# Recognition of DecR by a minibinder

An arginine on one helix of DecR, a DNA-binding transcriptional activator from Deinococci, offered a binder both a positive charge and a long hydrocarbon stem. The site around it combined helix, strands and loops, and a script tried swaps in a 70-residue minibinder directed there. All structures and binding outcomes were computed, none measured.

Target sequence: MDETDRKLLGLLQQNAHTSRAELAQAVGLSPAGVHKRLHKLHTEGYIRRTVGILDRGKLGLDLLCFLKLTFKDNLEAANLPALRRAVEGLPEVLECYTLTGSDDALLKVAVRDHVALRDFLRRFSESQQVVGRVETCIVLEEFKEGTAFPL

Starting binder: SLNPALLKSFVAYFTENEVKDLKDFVRQLKQALKETDDPKIKKALRKLIRMFKELVKMVEKELEEERRNQ

Backbone model:
């Protein structure tokens, strides 16, 4: 991946609908040259997929939460498979990570409101038996949200 | 005070402990509202206080209904 590819990726991370003509202008290539590079970036997996980024507030998903999880027994081999299965069945879970540090895992969860949050927490509790503690942290304000990596 | 347990009982129980944990959370939100000057954070806290006060009422009603049906 060269400097030209880095510029193309940078532009596409900001707007995937950036026209081929605009991309060509920005990197000093012909449109055919840009096409060839974009094809390679897709086939080599630098661009994994293209998706729409939705406005959570307009969808009525008023609560964004981070759930800090602690397993009942952090030496239990079934912990991670059970957590994986549970979150796969719960569309409210946007992200799930295992972590170094004092917490064992972290979920990012979006729900409509406080009633939906309570319902989700109950369904999460019922979907697995390995989590001993859930600390729900509700986002008060989003200062920065993004999917763009520094290049 | 052990605040990190705010929704711990919420996940596990529909009991009077859940009501206590939710009431404690509302109390904490009210305290945070007094301590912040940021208008956006104040607005978010006021909204959460309204929401979770409503949830307390819902859970209290559910527990009362369960007691009558026993």
């Amino acid at each position: 991946m060269d400097e030209t590819d880095r510029k193309l990726l940078g532009l596409l991370q900001q707007n995937a609908h950036t026209s081929r003509a605009e991309l060509a202008q920005a990197v000093g290539l012909s449109p055919a040259g840009v096409h060839k590079r974009l094809h390679k970036l897709h086939t080599e997996g630098y661009i994994r997929r293209t998706v729409g980024i939705l406005d959570r507030g307009k969808l009525g998903l008023d609560l964004l939460c981070f759930l800090k999880l602690t397993f009942k027994d952090n030496l239990e081999a079934a912990n991670l498979p059970a957590l994986r299965r549970a979150v796969e069945g719960l569309p409210e879970v946007l992200e799930c990570y295992t972590l170094t540090g004092s917490d064992d895992a972290l979920l990012k969860v979006a729900v409509r409101d406080h009633v939906a949050l309570r319902d989700f927490l109950r369904r999460f509790s019922e979907s697995q038996q390995v989590v001993g503690r859930v600390e729900t942290c509700i986002v008060l304000e989003e200062f920065k949200e993004g999917t763009a990596f520094p290049l | 005070s052990l605040n990190p347990a705010l929704l711990k009982s919420f996940v596990a129980y529909f009991t009077e402990n859940e009501v206590k944990d939710l009431k404690d959370f509302v109390r904490q939100l009210k305290q945070a509202l007094k301590e912040t000057d940021d208008p956006k954070i104040k607005k978010a806290l006021r909204k959460l206080i309204r929401m979770f006060k409503e949830l307390v009422k819902m859970v209290e009603k559910e527990l009362e209904e369960e007691r009558r049906n026993q």

The arginine was the target's R118, which began in salt bridges with the binder's E18 and E62. Every swap below was made in the binder, on the running best, initially the starting design.

## L45→V

L45, in the binder's second helix, rested against the target's L140. Relative to the running best, L45→V seemed to leave predicted complex formation unaffected, and it was not kept. Valine still reached L140, so a shorter hydrophobic side chain apparently sufficed.

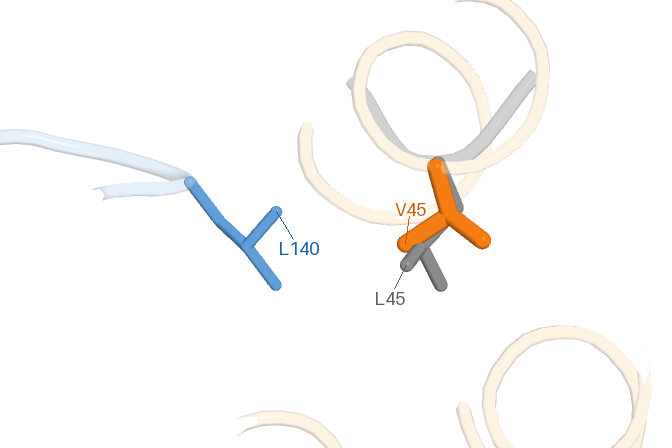
L45→V beside the target's L140, with the old side chain gray, the new one orange and target residues blue. Each close-up shows one of several predicted models, with close polar atoms joined by dashes; the description keeps to bonds found in a majority of the models.

## E62→R

E62, late in the same helix, paired with the target's R118. The E62→R variant's predicted affinity sank far below the running best. No reliable pose emerged, but repulsion between the two arginines was a plausible cause.

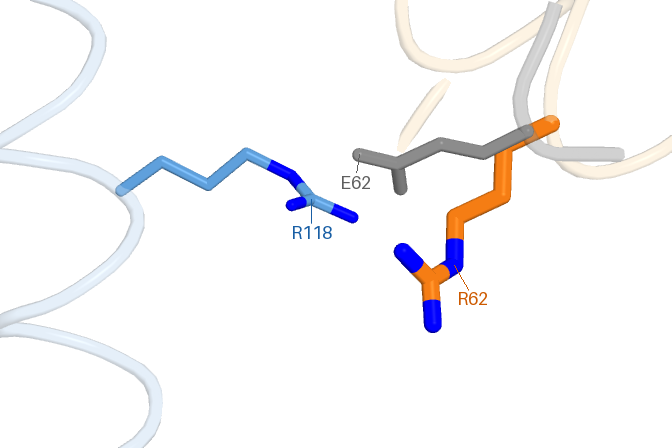
E62→R near the target's R118.

## A5→S + K8→I + S9→D

Around the binder's short strand, A5 grazed the target's R133, K8 held a like charge near that arginine, and S9 had no lasting contact. A5→S + K8→I + S9→D seemed to help predicted binding and became the running best.

The pose shifted. S5 hydrogen-bonded to the target's E135, D9 brushed G132, and the backbones of I8 and L6 bonded to V134 and T136, respectively. The binder's L7 also met E135, and its F10 met F124. Strand pairing and relief of charge repulsion probably contributed, though no single swap could be credited.

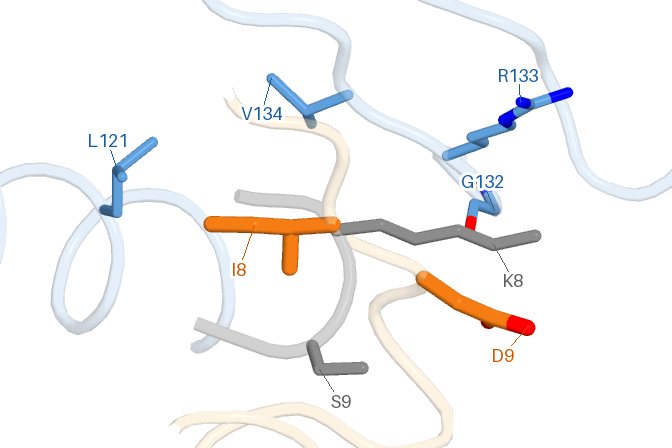
K8→I + S9→D with the target's L121, G132, R133 and V134.

## L55→Q

L55, in the second helix, lay against the target's R118. Modelled binding deteriorated after L55→Q. Glutamine touched both H114 and R118, while the binder's M51 lost contact with D113. A polar amide was probably a poorer cover than leucine for the arginine's stem.

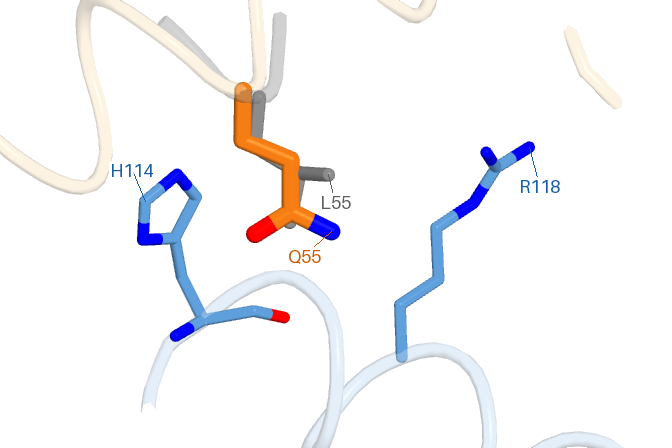
L55→Q with the target's H114 and R118.

## V11→E

Since the pose shift, the loop residue V11 had only skimmed the target's G132. Applied to the running best, V11→E strongly favored predicted binding and was carried forward.

Glutamate also just skimmed G132, although the binder's F14 gained contact with L121 and its M58 with R118. The contacts at position 11 did not explain so large a gain.

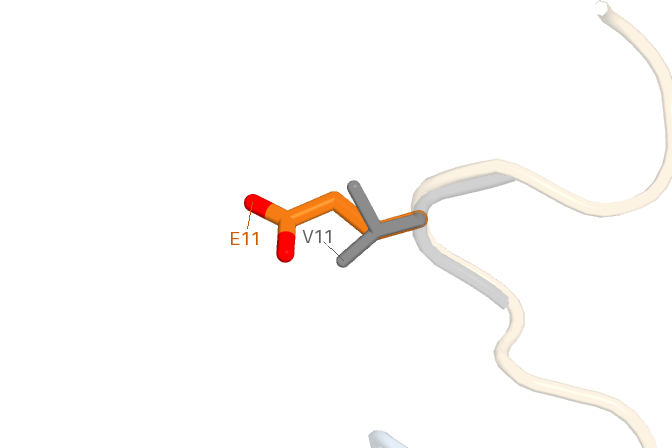
V11→E, with no target residue near enough to draw.

## M51→Q

M51, in the second helix, touched the target's L63, D113 and H114, with a backbone hydrogen bond to the histidine. The computed verdict on M51→Q was inconsequential, and methionine stayed. Glutamine retained only the interactions with H114, suggesting that the others were dispensable.

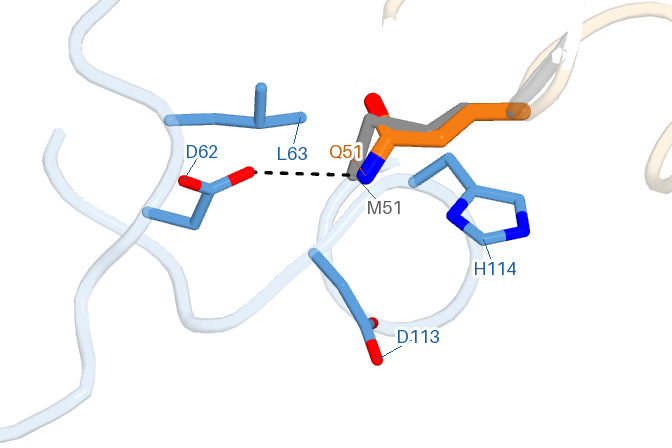
M51→Q among the target's D62, L63, D113 and H114.

## I8→L

The strand residue I8 leaned on the target's L121 and paired with the backbone of V134. Relative to the running best, I8→L seemed to disfavor complex formation in the model. Leucine kept both interactions, so the contacts gave no explanation. Isoleucine's β-branched shape, which suits strands, may have mattered.

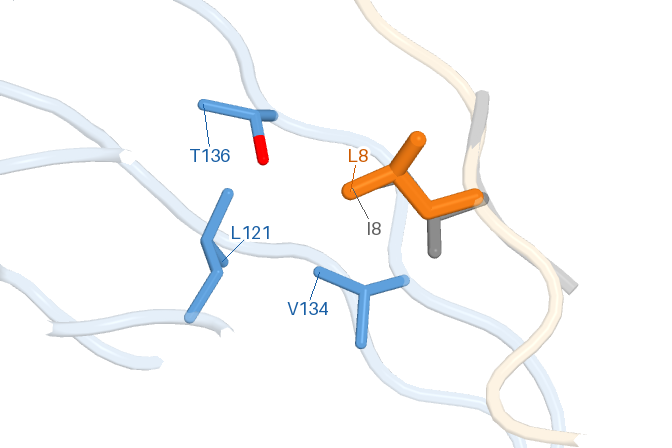
I8→L with the target's L121, V134 and T136.

## E18→Q + F25→L + L45→A

In the first helix, E18 paired with the target's R118 and F25 covered I138; in the second, L45 met L140. The predicted affinity of E18→Q + F25→L + L45→A fell far below the running best, and no dependable pose was found. Removing a charge while shrinking two hydrophobic side chains could have weakened the interface or the binder's own fold, but the effects were inseparable.

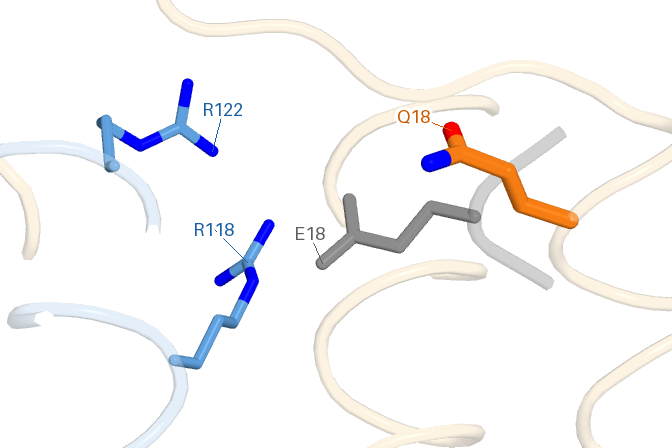
E18→Q near the target's R118 and R122, with the variant laid onto the earlier design's pose.

## E11→Q + A44→G

E11 lightly touched the target's G132, and A44, in the second helix, sat against L140. E11→Q + A44→G seemed to hurt predicted binding. Q11 reached the target's K72, whereas G44 had no persistent contact. The lost charge, the lost methyl group or glycine's tendency to loosen helices could each have been responsible.

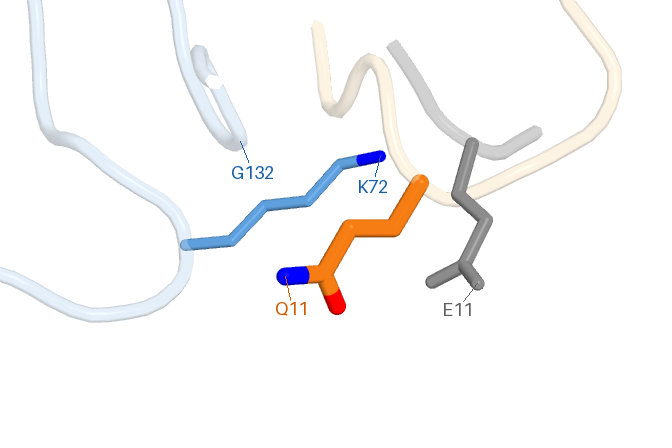
E11→Q with the target's K72 and G132.

## F10→W + F25→W

The loop residue F10 nestled among the target's F124, S125, V131 and V134 and bonded to the backbone of G132, while F25 covered I138. Modelled binding deteriorated sharply after F10→W + F25→W.

W10 kept these interactions and added packing against L121 and G132. W25 stayed on I138, but the binder's M58 left R118. Either larger ring may have strained the fit despite the wider contact.

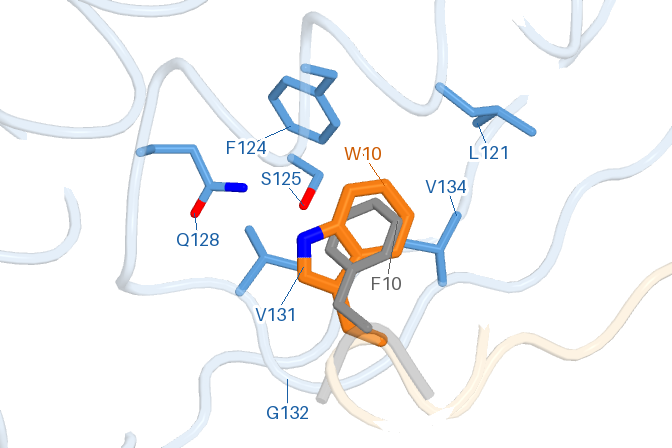
F10→W amid the target's L121, F124, S125, V131, G132 and V134.

## S5→H

S5, just before the binder's strand, touched and hydrogen-bonded to the target's E135. Applied to the running best, S5→H disfavored predicted binding. Histidine preserved both interactions, leaving the cause unclear; the compact serine may simply have fitted better.

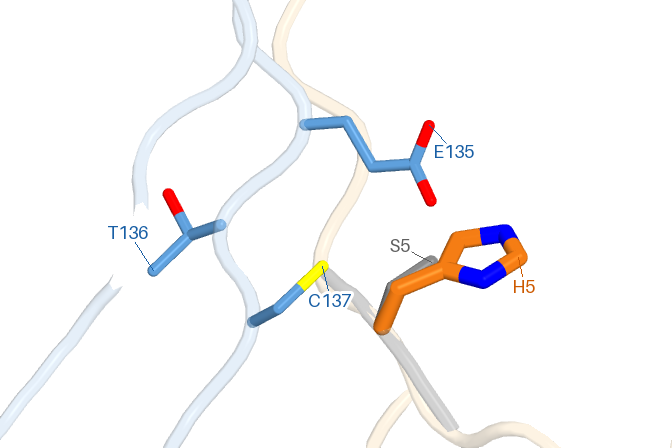
S5→H with the target's E135, T136 and C137.

## F10→Y + E18→R

F10 occupied the patch around the target's F124, and E18 formed its salt bridge with R118. The computed verdict on F10→Y + E18→R was strongly detrimental.

Y10 added a hydrogen bond to the backbone of L121, but R18 placed a positive charge beside R118. The binder's F14 lost L121 and R122, and its M58 lost R118. Repulsion was a likely cause, echoing E62→R, although tyrosine's part was not isolated.

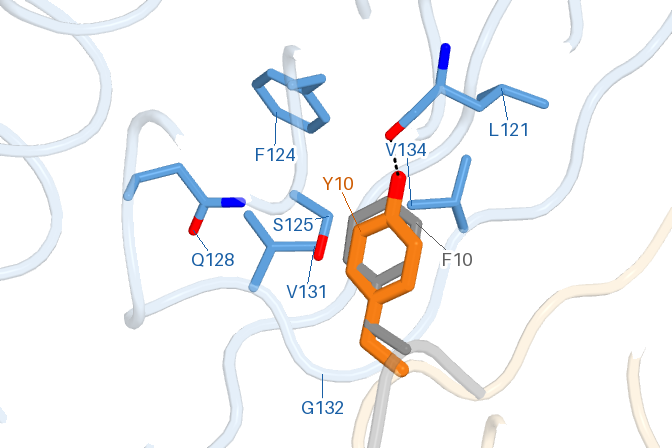
F10→Y amid the target's L121, F124, S125, V131, G132 and V134.

## F14→N + A44→K

The loop residue F14 lay across the target's L121 and R122, and A44 touched L140. Relative to the running best, F14→N + A44→K seemed to favor predicted complex formation, and both swaps were carried forward.

N14 made no lasting contact, while K44 rested on L140, presumably through its hydrocarbon stem. The binder's Y13 now met R122, E11 met K72 and F10 packed against G132, though I8 left L121 and M58 left R118. The gain could have come from a resettled loop, the longer side chain at 44, or both.

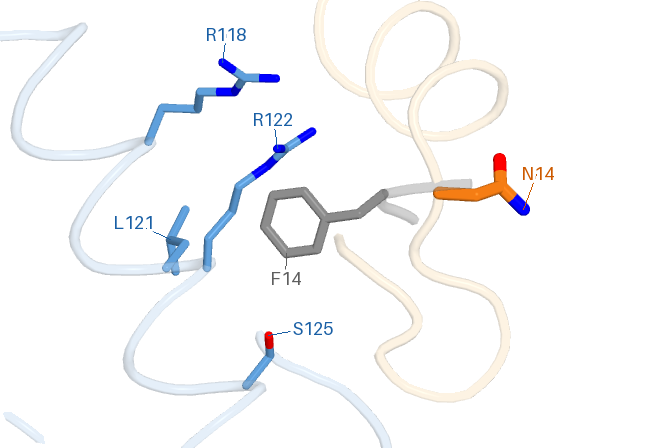
F14→N near the target's R118, L121, R122 and S125.

## K44→R

K44 lay along the target's L140. The K44→R variant's predicted affinity stayed about level with the running best, so lysine remained. Arginine kept that contact and added a salt bridge and a hydrogen bond to the target's D62. Such polar bonds may barely repay the cost of displacing water.

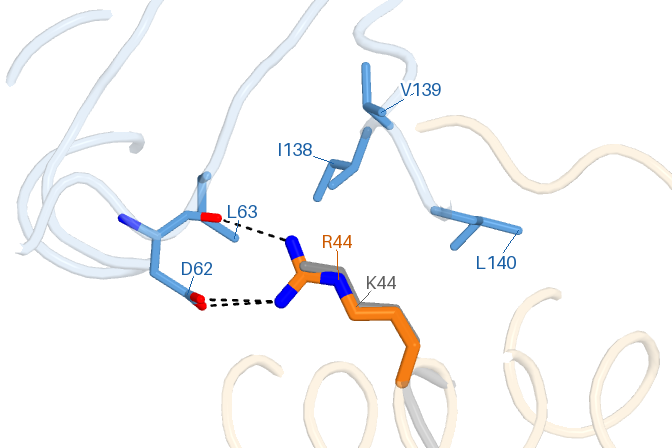
K44→R with the target's D62, L63 and L140.

## E11→W + M51→L

E11 touched the target's K72, and M51 spanned L63, D113 and H114. E11→W + M51→L seemed neutral for predicted binding and was not adopted.

W11 touched K72 and G132, while L51, like glutamine earlier, held only H114. The binder's D9 gained a salt bridge with R133 as its K47 lost one with D62. These changes may have offset each other, but a negative charge at 11 did not appear indispensable.

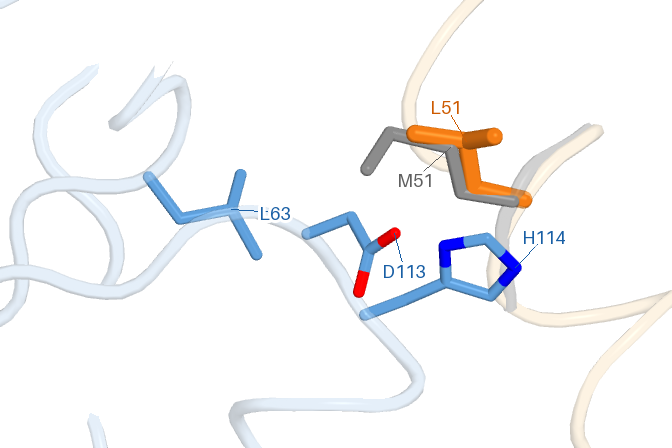
M51→L with the target's L63, D113 and H114.

## E62→V

E62 still formed its salt bridge with the target's R118. Modelled binding remained comparable after E62→V, and glutamate was retained. Valine had no steady partner, which suggested that the earlier E62→R result owed more to the added positive charge than to the missing bridge.

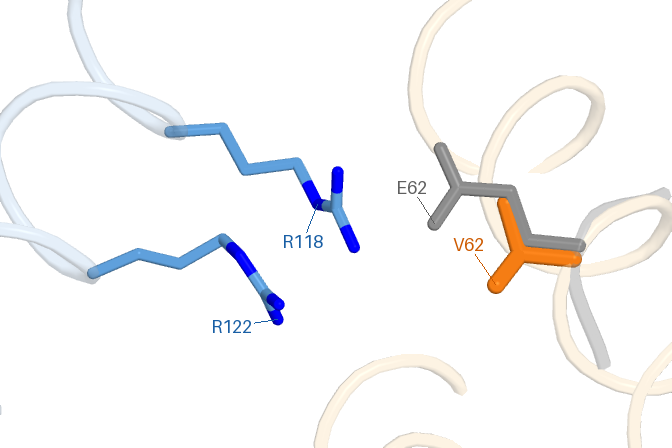
E62→V near the target's R118 and R122.

## L6→T

The strand residue L6 paired with the backbone of the target's T136. Applied to the running best, L6→T disfavored predicted binding. Threonine kept the bond and packed against T136, and the binder's D9 gained contact with R133. These contacts did not account for the decline, though leucine's hydrophobic bulk may have been missed.

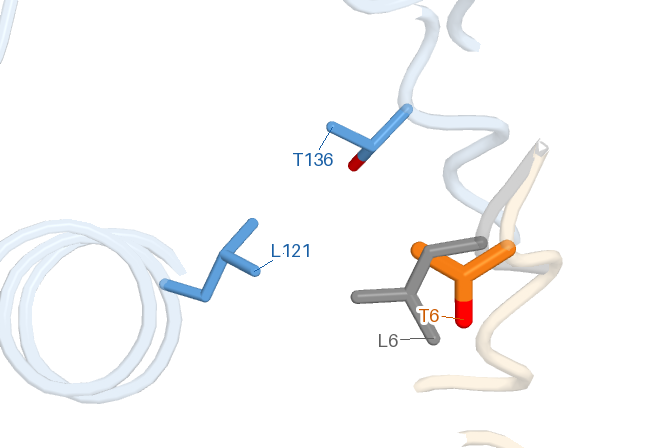
L6→T with the target's L121 and T136.

## The final design

The best design overall carried A5→S + K8→I + S9→D + V11→E + F14→N + A44→K. Its interface was modelled with confidence, and its predicted binding far exceeded that of the start.

Final binder: SLNPSLLIDFEAYNTENEVKDLKDFVRQLKQALKETDDPKIKKKLRKLIRMFKELVKMVEKELEEERRNQ

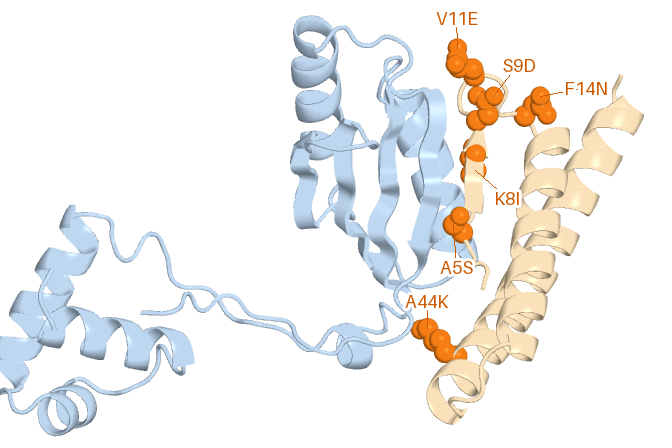
The final complex, with the target pale blue, the binder pale orange and side chains that differ from the start as orange spheres.

## What the predictions favored at this site

The predictions favored a binder that paired its backbone with the target's strand at G132, V134 and T136. On the binder, serine was preferred to histidine at 5, leucine to threonine at 6 and isoleucine to leucine at 8. Glutamate did much better than valine at 11, for unclear reasons.

Hydrophobic side chains covered the rest of the site: the binder's F10 by F124, its F25, L48 and F52 on I138, and its I41 and the stem of K44 on L140. Variants that altered F10 or F25 fared much worse, though always with another swap present. Position 51 tolerated several side chains that kept contact with H114.

The target's R118 was best served by leucine at binder position 55, glutamate at 18 (tested only in combinations), and glutamate or valine at 62. The models argued against a positive charge facing this arginine or a polar replacement for L55, and extra contacts alone did not promise better binding.